# Exploring a minibinder for a bacterial DUF488 domain-containing protein

The target is a DUF488 domain-containing protein from bacteria: MPITLKRIYDEADSSDGHRILVDRLWPRGVSKEKAKVDEWMKEVAPSNELRKLFHGGGLSWAEFEKQYQEELETHIEELRALAEIAKTLKVTLLYSSKNNEQNNATVLKEFLEGMKAT

The starting binder is: QSISSKRLPRAMLKLLRRMIGRRIENRGYPPSFAEKAERVIRKVEDSEELEELPDGGLEKLLEKLRRLFSQ

A model of the two together, with the target as the first chain:
Amino acid sequence: MPITLKRIYDEADSSDGHRILVDRLWPRGVSKEKAKVDEWMKEVAPSNELRKLFHGGGLSWAEFEKQYQEELETHIEELRALAEIAKTLKVTLLYSSKNNEQNNATVLKEFLEGMKAT
Amino acid sequence: QSISSKRLPRAMLKLLRRMIGRRIENRGYPPSFAEKAERVIRKVEDSEELEELPDGGLEKLLEKLRRLFSQ
Repeated sequence: MPITLKRIYDEADSSDGHRILVDRLWPRGVSKEKAKVDEWMKEVAPSNELRKLFHGGGLSWAEFEKQYQEELETHIEELRALAEIAKTLKVTLLYSSKNNEQNNATVLKEFLEGMKAT
Repeated sequence: QSISSKRLPRAMLKLLRRMIGRRIENRGYPPSFAEKAERVIRKVEDSEELEELPDGGLEKLLEKLRRLFSQ
């Protein structure tokens, strides 16, 4: 069962399964009641240091992606558990970025899908 | 034999309990849903060796929860 991505500003649907926000900061203008976030896993989001460096223009996307993957390695036990569960239970990763192709959730999804293959 | 094989089932059960609790809180499932889910997880946790659940017990747990979440 593939892990899916959805912008938190898009409407929640019952087919989303377990809805996990993977941003470190709560998105602006989003009420907790309307967002229907099941879990806020801010600990697996990019660190404040990495986020600031990337948004400050100090990193290319490729450099951000590599450094974020290194941070994810420090959470490998929890992420392996999530990846194993996601084989059977539907999981949707939520993010706030306007860039739907290059964001923290896309990196995390690829990381988790790689764990499912091994 | 591996430490990761012992830790994986425990990490999965911890995450599953959290997932169940959040869905009850956010989705308004009836109390009977919570009782059924808790019984399934508790039977798994009462095993002395969580990392080696008998007859694919962890896979069976996930399938039971998948069916339960579809209700």

All structures and binding effects here are computed predictions, not measurements.

## Round 1: Leu62 to Val

What happens when binder Leu62, which rests against target Ile85, Thr88 and Leu89 from helix 4, shortens to Val?

Predicted binding is reduced, so the starting design remains the current lead. Val62 reaches only Thr88, while binder Ile3 picks up target Arg80. In this setting, the lost hydrophobic contact is the likely cost.

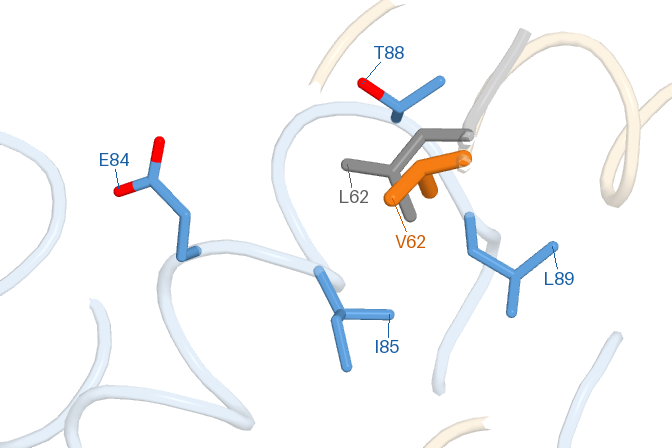
Binder Leu62 to Val, with the old side chain gray, the new one orange, and target Glu84, Ile85, Thr88 and Leu89 blue. Throughout, dashed lines are the polar contacts of just the one model drawn; the description keeps to bonds found in a majority of the models.

## Round 2: Leu8 to Tyr, Met12 to His, Arg18 to Ser

On binder helix 1, Leu8 touches target Arg80 and Ala81, Met12 meets Ala81, Glu84 and Ile85, and Arg18 forms salt bridges with Glu39 and Glu78. How do Tyr, His and Ser fare in their places?

The variant comes out far behind in the prediction and has no reliable placement on the target. Rings may crowd target Ala81, and Ser cannot form salt bridges, but these effects cannot be separated.

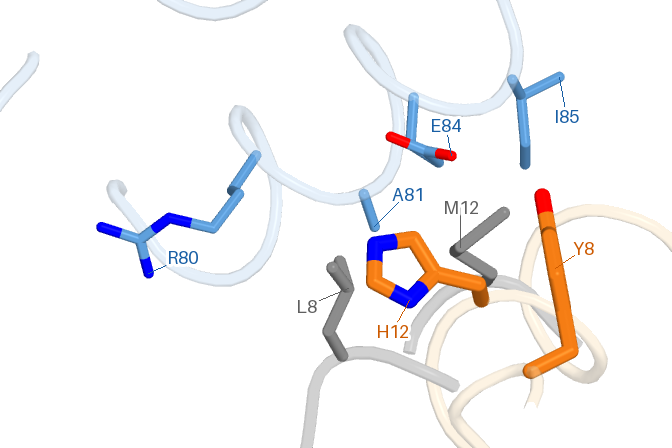
Binder Met12 to His and Leu8 to Tyr, with target Arg80, Ala81, Glu84 and Ile85.

## Round 3: Met19 to Ile

Can Ile stand in for binder Met19, which lies against target His18 and Ile85?

The swap is predicted to diminish binding. Ile19 keeps His18 but loses Ile85, suggesting that a long, flexible side chain spans this patch better than a branched one.

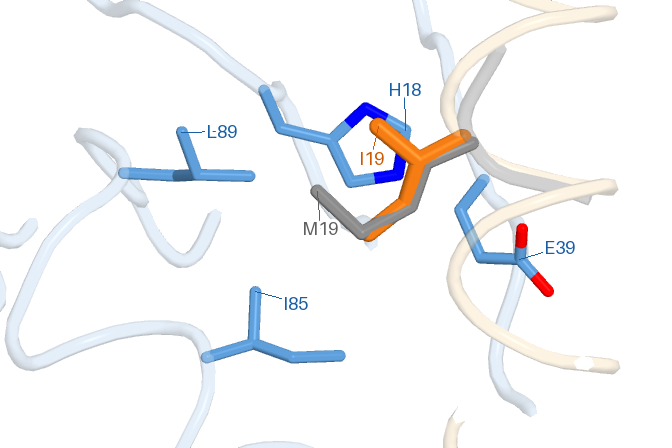
Binder Met19 to Ile, with target His18, Glu39, Ile85 and Leu89.

## Round 4: Arg7 to Lys, Leu8 to Asp, Met12 to Leu

Binder Arg7 pairs with target Glu77, while binder Leu8 and Met12 flank target Ala81. What if they become Lys, Asp and Leu?

The design is predicted to bind more weakly. The binder shifts, leaving Lys7 near the like charge of target Lys87 and Asp8 without a lasting partner. Leu12 retains target Ala81 and Glu84. The lost salt bridge and the charge at position 8 may both contribute.

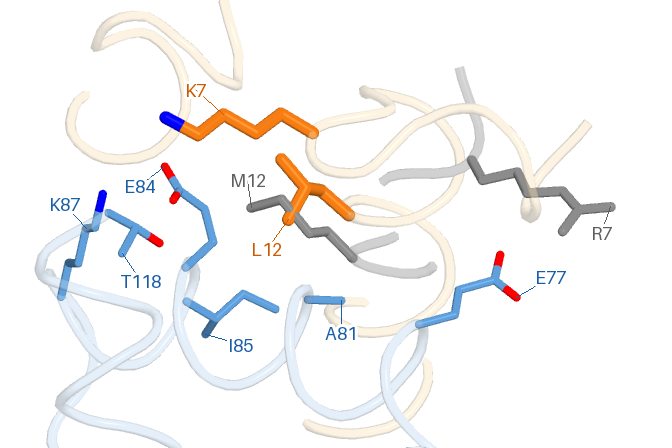
Binder Met12 to Leu and Arg7 to Lys, with target Glu77, Ala81, Glu84, Ile85 and Lys87.

## Round 5: Leu8 to Pro, Leu15 to Asp, Asn26 to Thr

Binder Leu8 touches target Arg80 and Ala81, Leu15 sits among target Met41, Leu82 and Ile85, and Asn26 hydrogen-bonds to the target backbone at Val37. What do Pro, Asp and Thr do here?

Predicted binding is greatly reduced, and no dependable complex emerges. Proline may distort helix 1, and Asp would bring a charge into a hydrophobic patch.

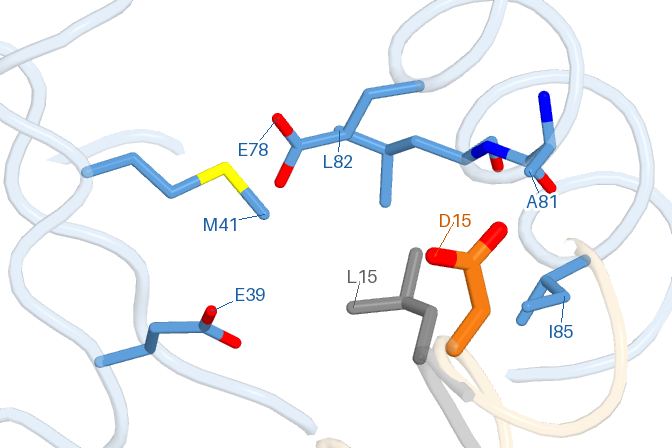
Binder Leu15 to Asp, overlaid on the earlier design's pose, with target Met41, Leu82 and Ile85.

## Round 6: Lys14 to Arg, Lys43 to Glu, Leu62 to Val

Binder Lys14 and Lys43 have no regular partners on the target, while Leu62 meets target Ile85, Thr88 and Leu89. What follows when they become Arg, Glu and Val?

Predicted binding is improved, and this becomes the current lead, with all three swaps carried forward. Arg14 forms a salt bridge with target Glu77, Glu43 stays off the interface, and Val62 touches Thr88 and Leu89. Binder Leu58 settles onto target Ile85 and Thr88, while binder Met12 and Leu16 leave Ile85. Since Val62 alone falls behind, the gain probably depends on its companions, perhaps through the new salt bridge.

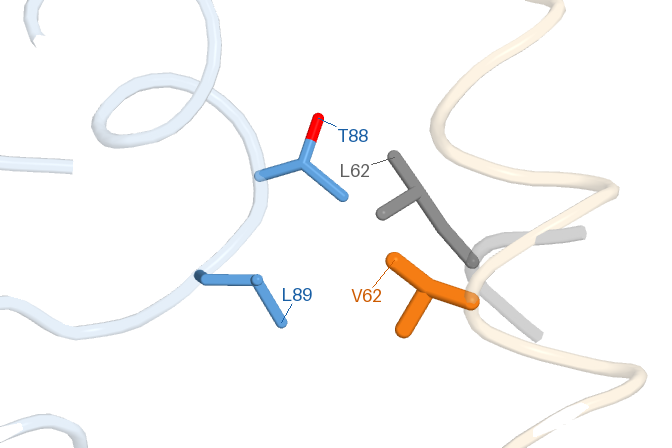
Binder Leu62 to Val, with the old binder overlaid on the new pose, beside target Thr88 and Leu89.

## Round 7: Leu58 to Glu

Binder Leu58 now covers target Ile85 and Thr88. How does Glu compare?

By the model, this variant is far less likely to bind than the current lead, and its position is uncertain. A carboxylate is probably costly to pull out of water and press against Ile85.

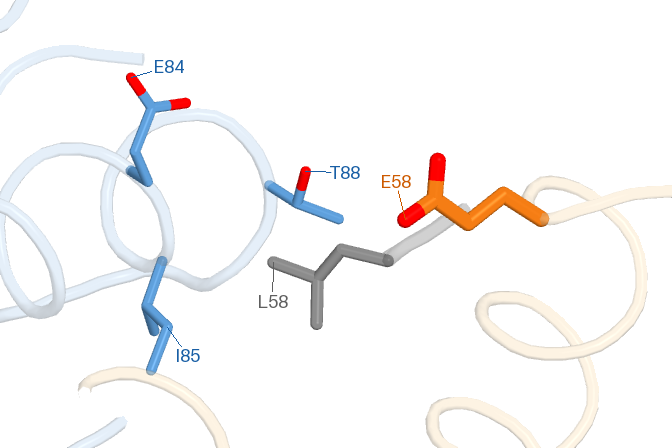
Binder Leu58 to Glu, overlaid on the earlier design's pose, with target Glu84, Ile85 and Thr88.

## Round 8: Arg22 to Tyr, Arg23 to Asn, Glu59 to Gln

Binder Arg22 leans on target Asp38, Arg23 grazes target His18 and Asp38, and Glu59 meets target Thr88. What comes of Tyr, Asn and Gln?

The design is predicted to bind much more weakly, with no clear docking arrangement. Removing both positive charges near Asp38 may matter, though no swap is isolated.

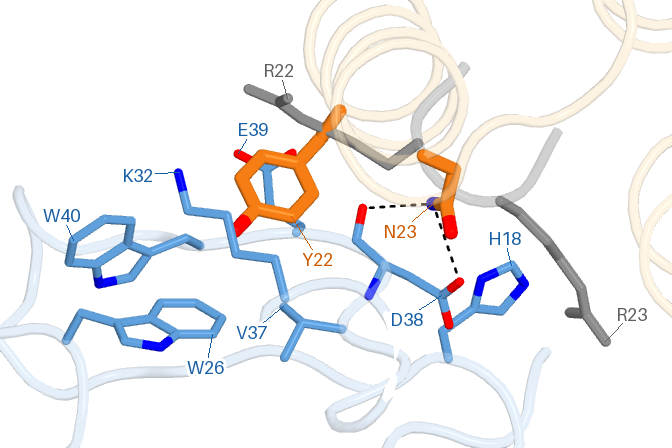
Binder Arg22 to Tyr and Arg23 to Asn, with target His18, Val37, Asp38 and Glu39.

## Round 9: Leu8 to Glu

What if binder Leu8, nestled against target Arg80, Ala81 and Glu84, becomes Glu?

Predicted binding is sharply reduced. Glu8 only brushes target Glu77, and binder Asn26 loses its hydrogen bond to target Val37. Despite its charged neighbours, the surface around Ala81 seems to need a hydrophobic partner.

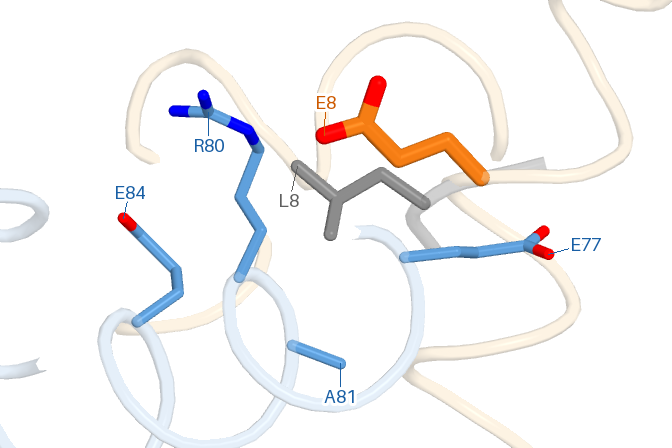
Binder Leu8 to Glu, with target Glu77, Arg80, Ala81 and Glu84.

## Round 10: Leu15 to Val, Leu58 to Tyr, Val62 to Leu

Binder Leu15 contacts target Met41, Leu82 and Ile85, while binder Leu58 and Val62 together cover target Ile85, Thr88 and Leu89. What does resizing them to Val, Tyr and Leu do?

The variant lands far behind in the prediction. Leu62 regains Ile85, but Val15 holds only Ile85, Tyr58 finds no stable contact, and binder Arg7 loses its salt bridge. Val may be too short and Tyr too bulky.

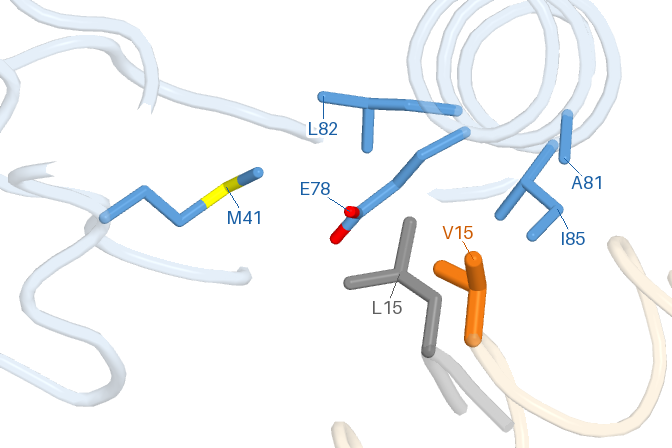
Binder Leu15 to Val, with target Met41, Leu82 and Ile85.

## Round 11: Met12 to Leu, Arg27 to Glu, Glu59 to Thr

Binder Met12 touches target Ala81 and Glu84, Arg27 pairs with target Asp38, and Glu59 rests on target Thr88. How do Leu, Glu and Thr perform?

They are predicted to diminish binding. Leu12 meets target Ala81 and Ile85, Thr59 skims Thr88, and Glu27 disengages. Reversing the charge beside Asp38 is a plausible cause.

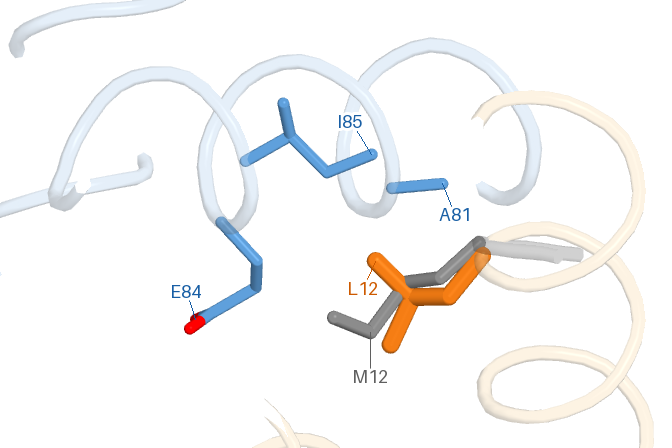
Binder Met12 to Leu, with target Ala81, Glu84 and Ile85.

## Round 12: Arg14 to Lys, Arg18 to Gly, Val62 to Ala

Binder Arg14 bridges to target Glu77, Arg18 bridges to target Glu39 and Glu78, and Val62 touches target Thr88 and Leu89. What happens with Lys, Gly and Ala?

Predicted binding is about unchanged, and the current lead stays. Those salt bridges vanish and Ala62 keeps only Leu89, but binder Met12 and Leu16 return to target Ile85. That packing may compensate, or these salt bridges may add little.

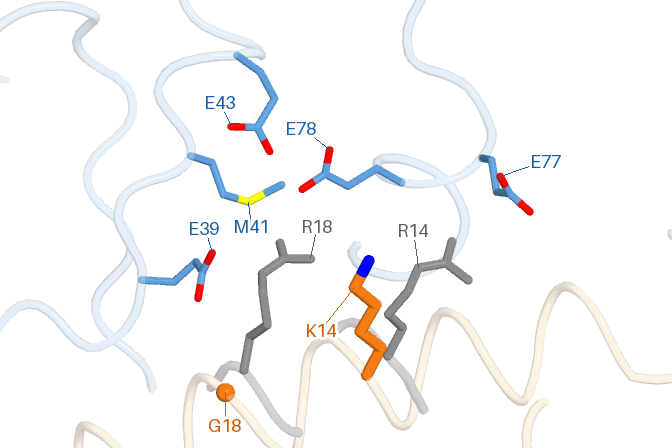
Binder Arg18 to Gly and Arg14 to Lys, with target Glu39, Glu77 and Glu78.

## Round 13: Arg23 to Ala, Leu58 to Phe, Glu59 to Gly

Binder Arg23 lightly contacts target His18 and Asp38, Leu58 covers target Ile85 and Thr88, and Glu59 also meets Thr88. What is the effect of Ala, Phe and Gly?

The model finds binding much less likely and cannot place the binder with confidence. Phe may fit poorly in Leu's space, and Gly may loosen helix 4.

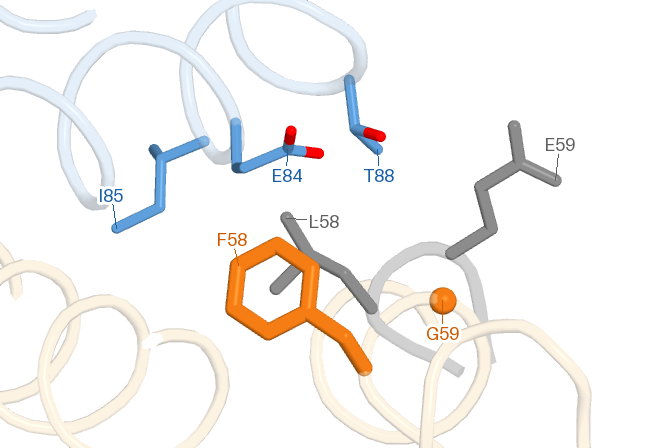
Binder Leu58 to Phe and Glu59 to Gly, overlaid on the earlier design's pose, with target Glu84, Ile85 and Thr88.

## Round 14: Met12 to Ile, Ser47 to Ala, Leu58 to Glu

Binder Met12 lies on target Ala81 and Glu84, Ser47 sits in a loop off the interface, and Leu58 meets target Ile85 and Thr88. What if they become Ile, Ala and Glu?

Predicted binding is greatly reduced, leaving no trustworthy pose. Glu58 does the same alone, so it could account for the loss.

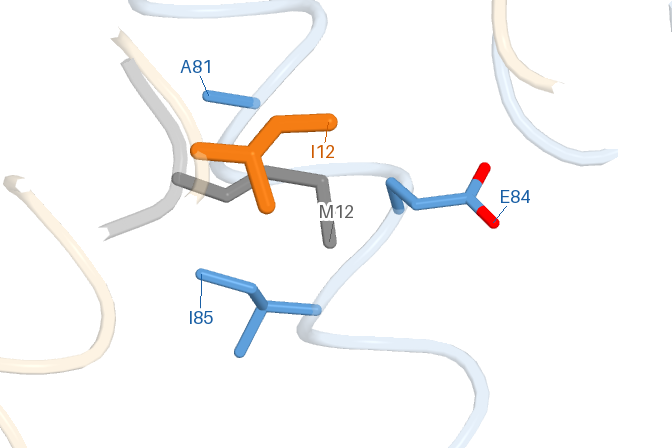
Binder Met12 to Ile, with target Ala81, Glu84 and Ile85.

## Round 15: Leu8 to Gly

Binder Leu8 contacts target Arg80, Ala81 and Glu84. What does trimming it to Gly do?

The design is predicted to bind far more weakly. Gly8 makes no lasting contact, and binder Arg7 loses its salt bridge to target Glu77. Together with the Glu result, this suggests that leucine's nonpolar bulk anchors this end of helix 1.

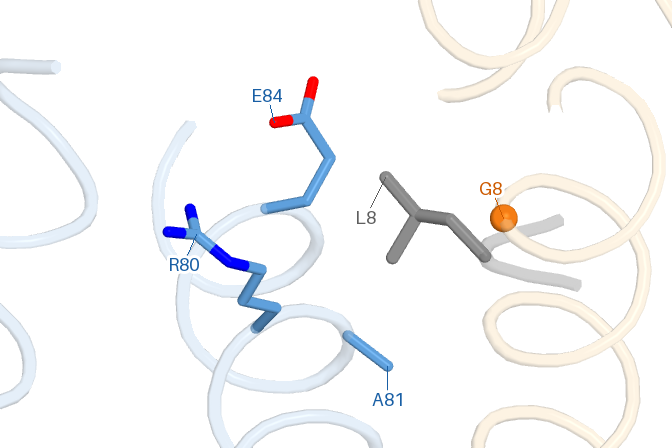
Binder Leu8 to Gly, with target Arg80, Ala81 and Glu84.

## Round 16: Ala11 to Tyr, Val62 to Thr, Arg66 to Met

Binder Ala11 just reaches target Glu77 and Ala81, Val62 touches target Thr88 and Leu89, and Arg66 has no consistent partner. How do Tyr, Thr and Met fare?

They come out far behind in the prediction. Tyr11 hydrogen-bonds to Glu77, but binder Arg14 loses its salt bridge there. Thr62 keeps only Leu89, which Met66 grazes, and binder Leu58 leaves Thr88. Crowding by Tyr or a looser grip by helix 4 could outweigh the new bond.

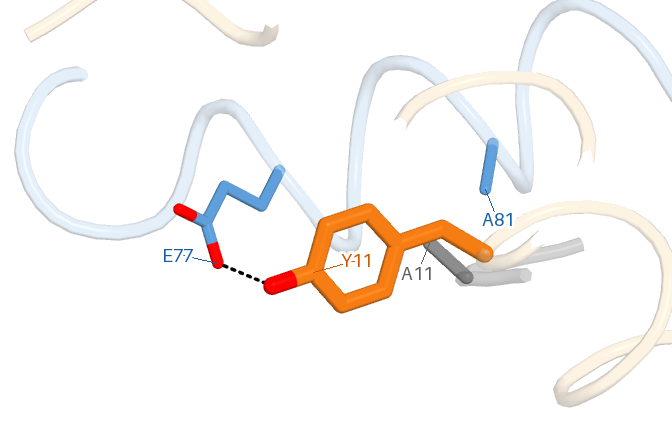
Binder Ala11 to Tyr, with target Glu77 and Ala81.

## Round 17: Ala34 to Lys, Glu51 to Tyr, Pro54 to Val

Binder Ala34 and Glu51 do not regularly meet the target, and loop residue Pro54 only skims target Glu84. What do Lys, Tyr and Val change?

The swaps are predicted to diminish binding severely, with no settled pose. The contacts do not explain this, though the binder's own fold may be disturbed.

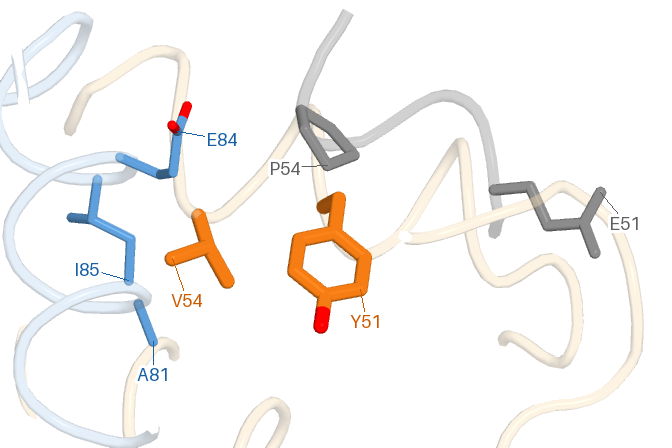
Binder Glu51 to Tyr and Pro54 to Val, overlaid on the earlier design's pose, with target Ala81, Glu84 and Ile85.

## Round 18: Met12 to Tyr, Arg14 to Pro, Arg27 to Tyr

Binder Met12 touches target Ala81 and Glu84, while Arg14 and Arg27 pair with target Glu77 and Asp38, respectively. What results from Tyr, Pro and Tyr?

By the model, the variant is much less likely to bind, and its placement is unresolved. Proline probably disrupts helix 1, and neither Tyr can replace a salt bridge.

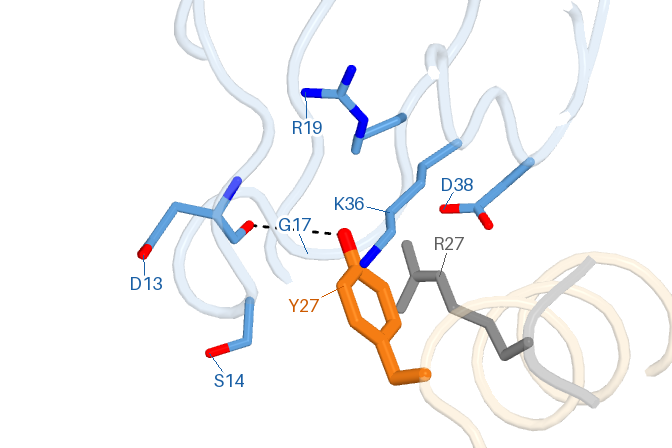
Binder Arg27 to Tyr, with target Gly17, Arg19, Lys36 and Asp38.

## Round 19: Arg23 to Tyr

What if binder Arg23, in glancing contact with target His18 and Asp38, becomes Tyr?

The swap is predicted to boost binding greatly, making this the current lead. Tyr23 lies against both residues. Binder Leu15, Met19 and Asn26 gain contacts with target Glu39, Ile20 and Lys36, respectively, though Leu15 leaves target Met41. The rigid ring probably offers a better packing surface than flexible Arg and helps seat the helix.

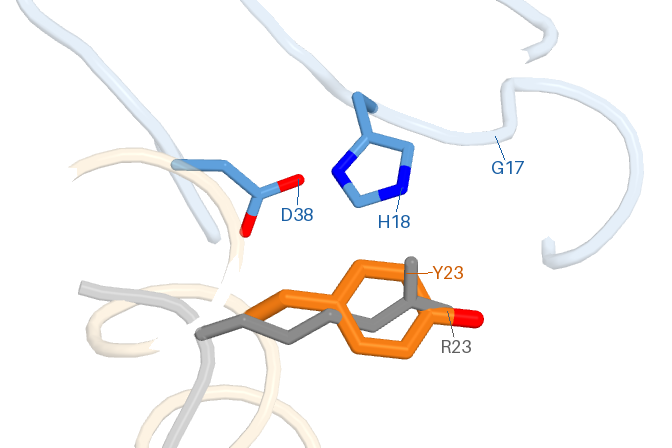
Binder Arg23 to Tyr, with target Gly17, His18 and Asp38.

## What does this target want from a binder?

The best design overall carries Lys14 to Arg, Arg23 to Tyr, Lys43 to Glu and Leu62 to Val. It has a confidently modelled interface and is predicted to bind far more tightly than the start.

Its sequence is: QSISSKRLPRAMLRLLRRMIGRYIENRGYPPSFAEKAERVIREVEDSEELEELPDGGLEKLVEKLRRLFSQ

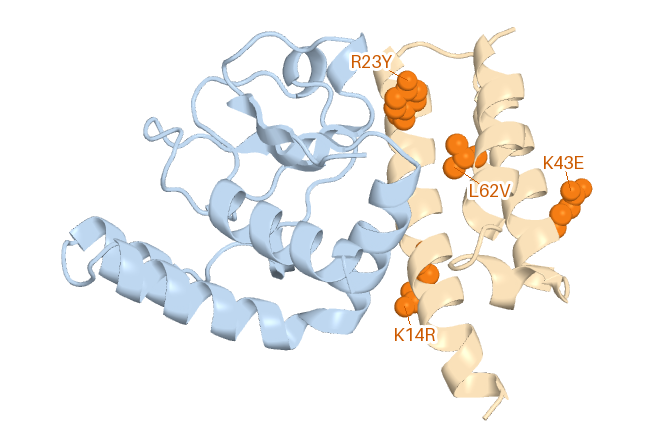
The whole final complex, with the target pale blue, the binder pale orange, and side chains that differ from the start as orange spheres.

The predictions favor a hydrophobic face on binder helix 1: Leu8 and Met12 around target Ala81, Leu15 against target Leu82 and Ile85, and a long Met19 spanning target His18 and Ile85. On helix 4, they favor Leu58 over target Ile85 and Thr88, with an aliphatic residue at 62 whose best size depends on context.

The clearest predicted gain is aromatic Tyr23 against target His18 and Asp38. Nearby, the favored design keeps binder Asn26 for hydrogen bonding and Arg27 for pairing with Asp38, while Arg7 meets target Glu77 at the helix's other end. The salt bridges from binder Arg14 and Arg18 appear more dispensable.

The predictions argue against acidic residues at binder positions 8 and 58, Gly at 8, and Ile at 19. Less certainly, because these swaps come in groups, they also disfavor proline in helix 1, rings at 12 or 58, Asp or Val at 15, and a negative charge at 27.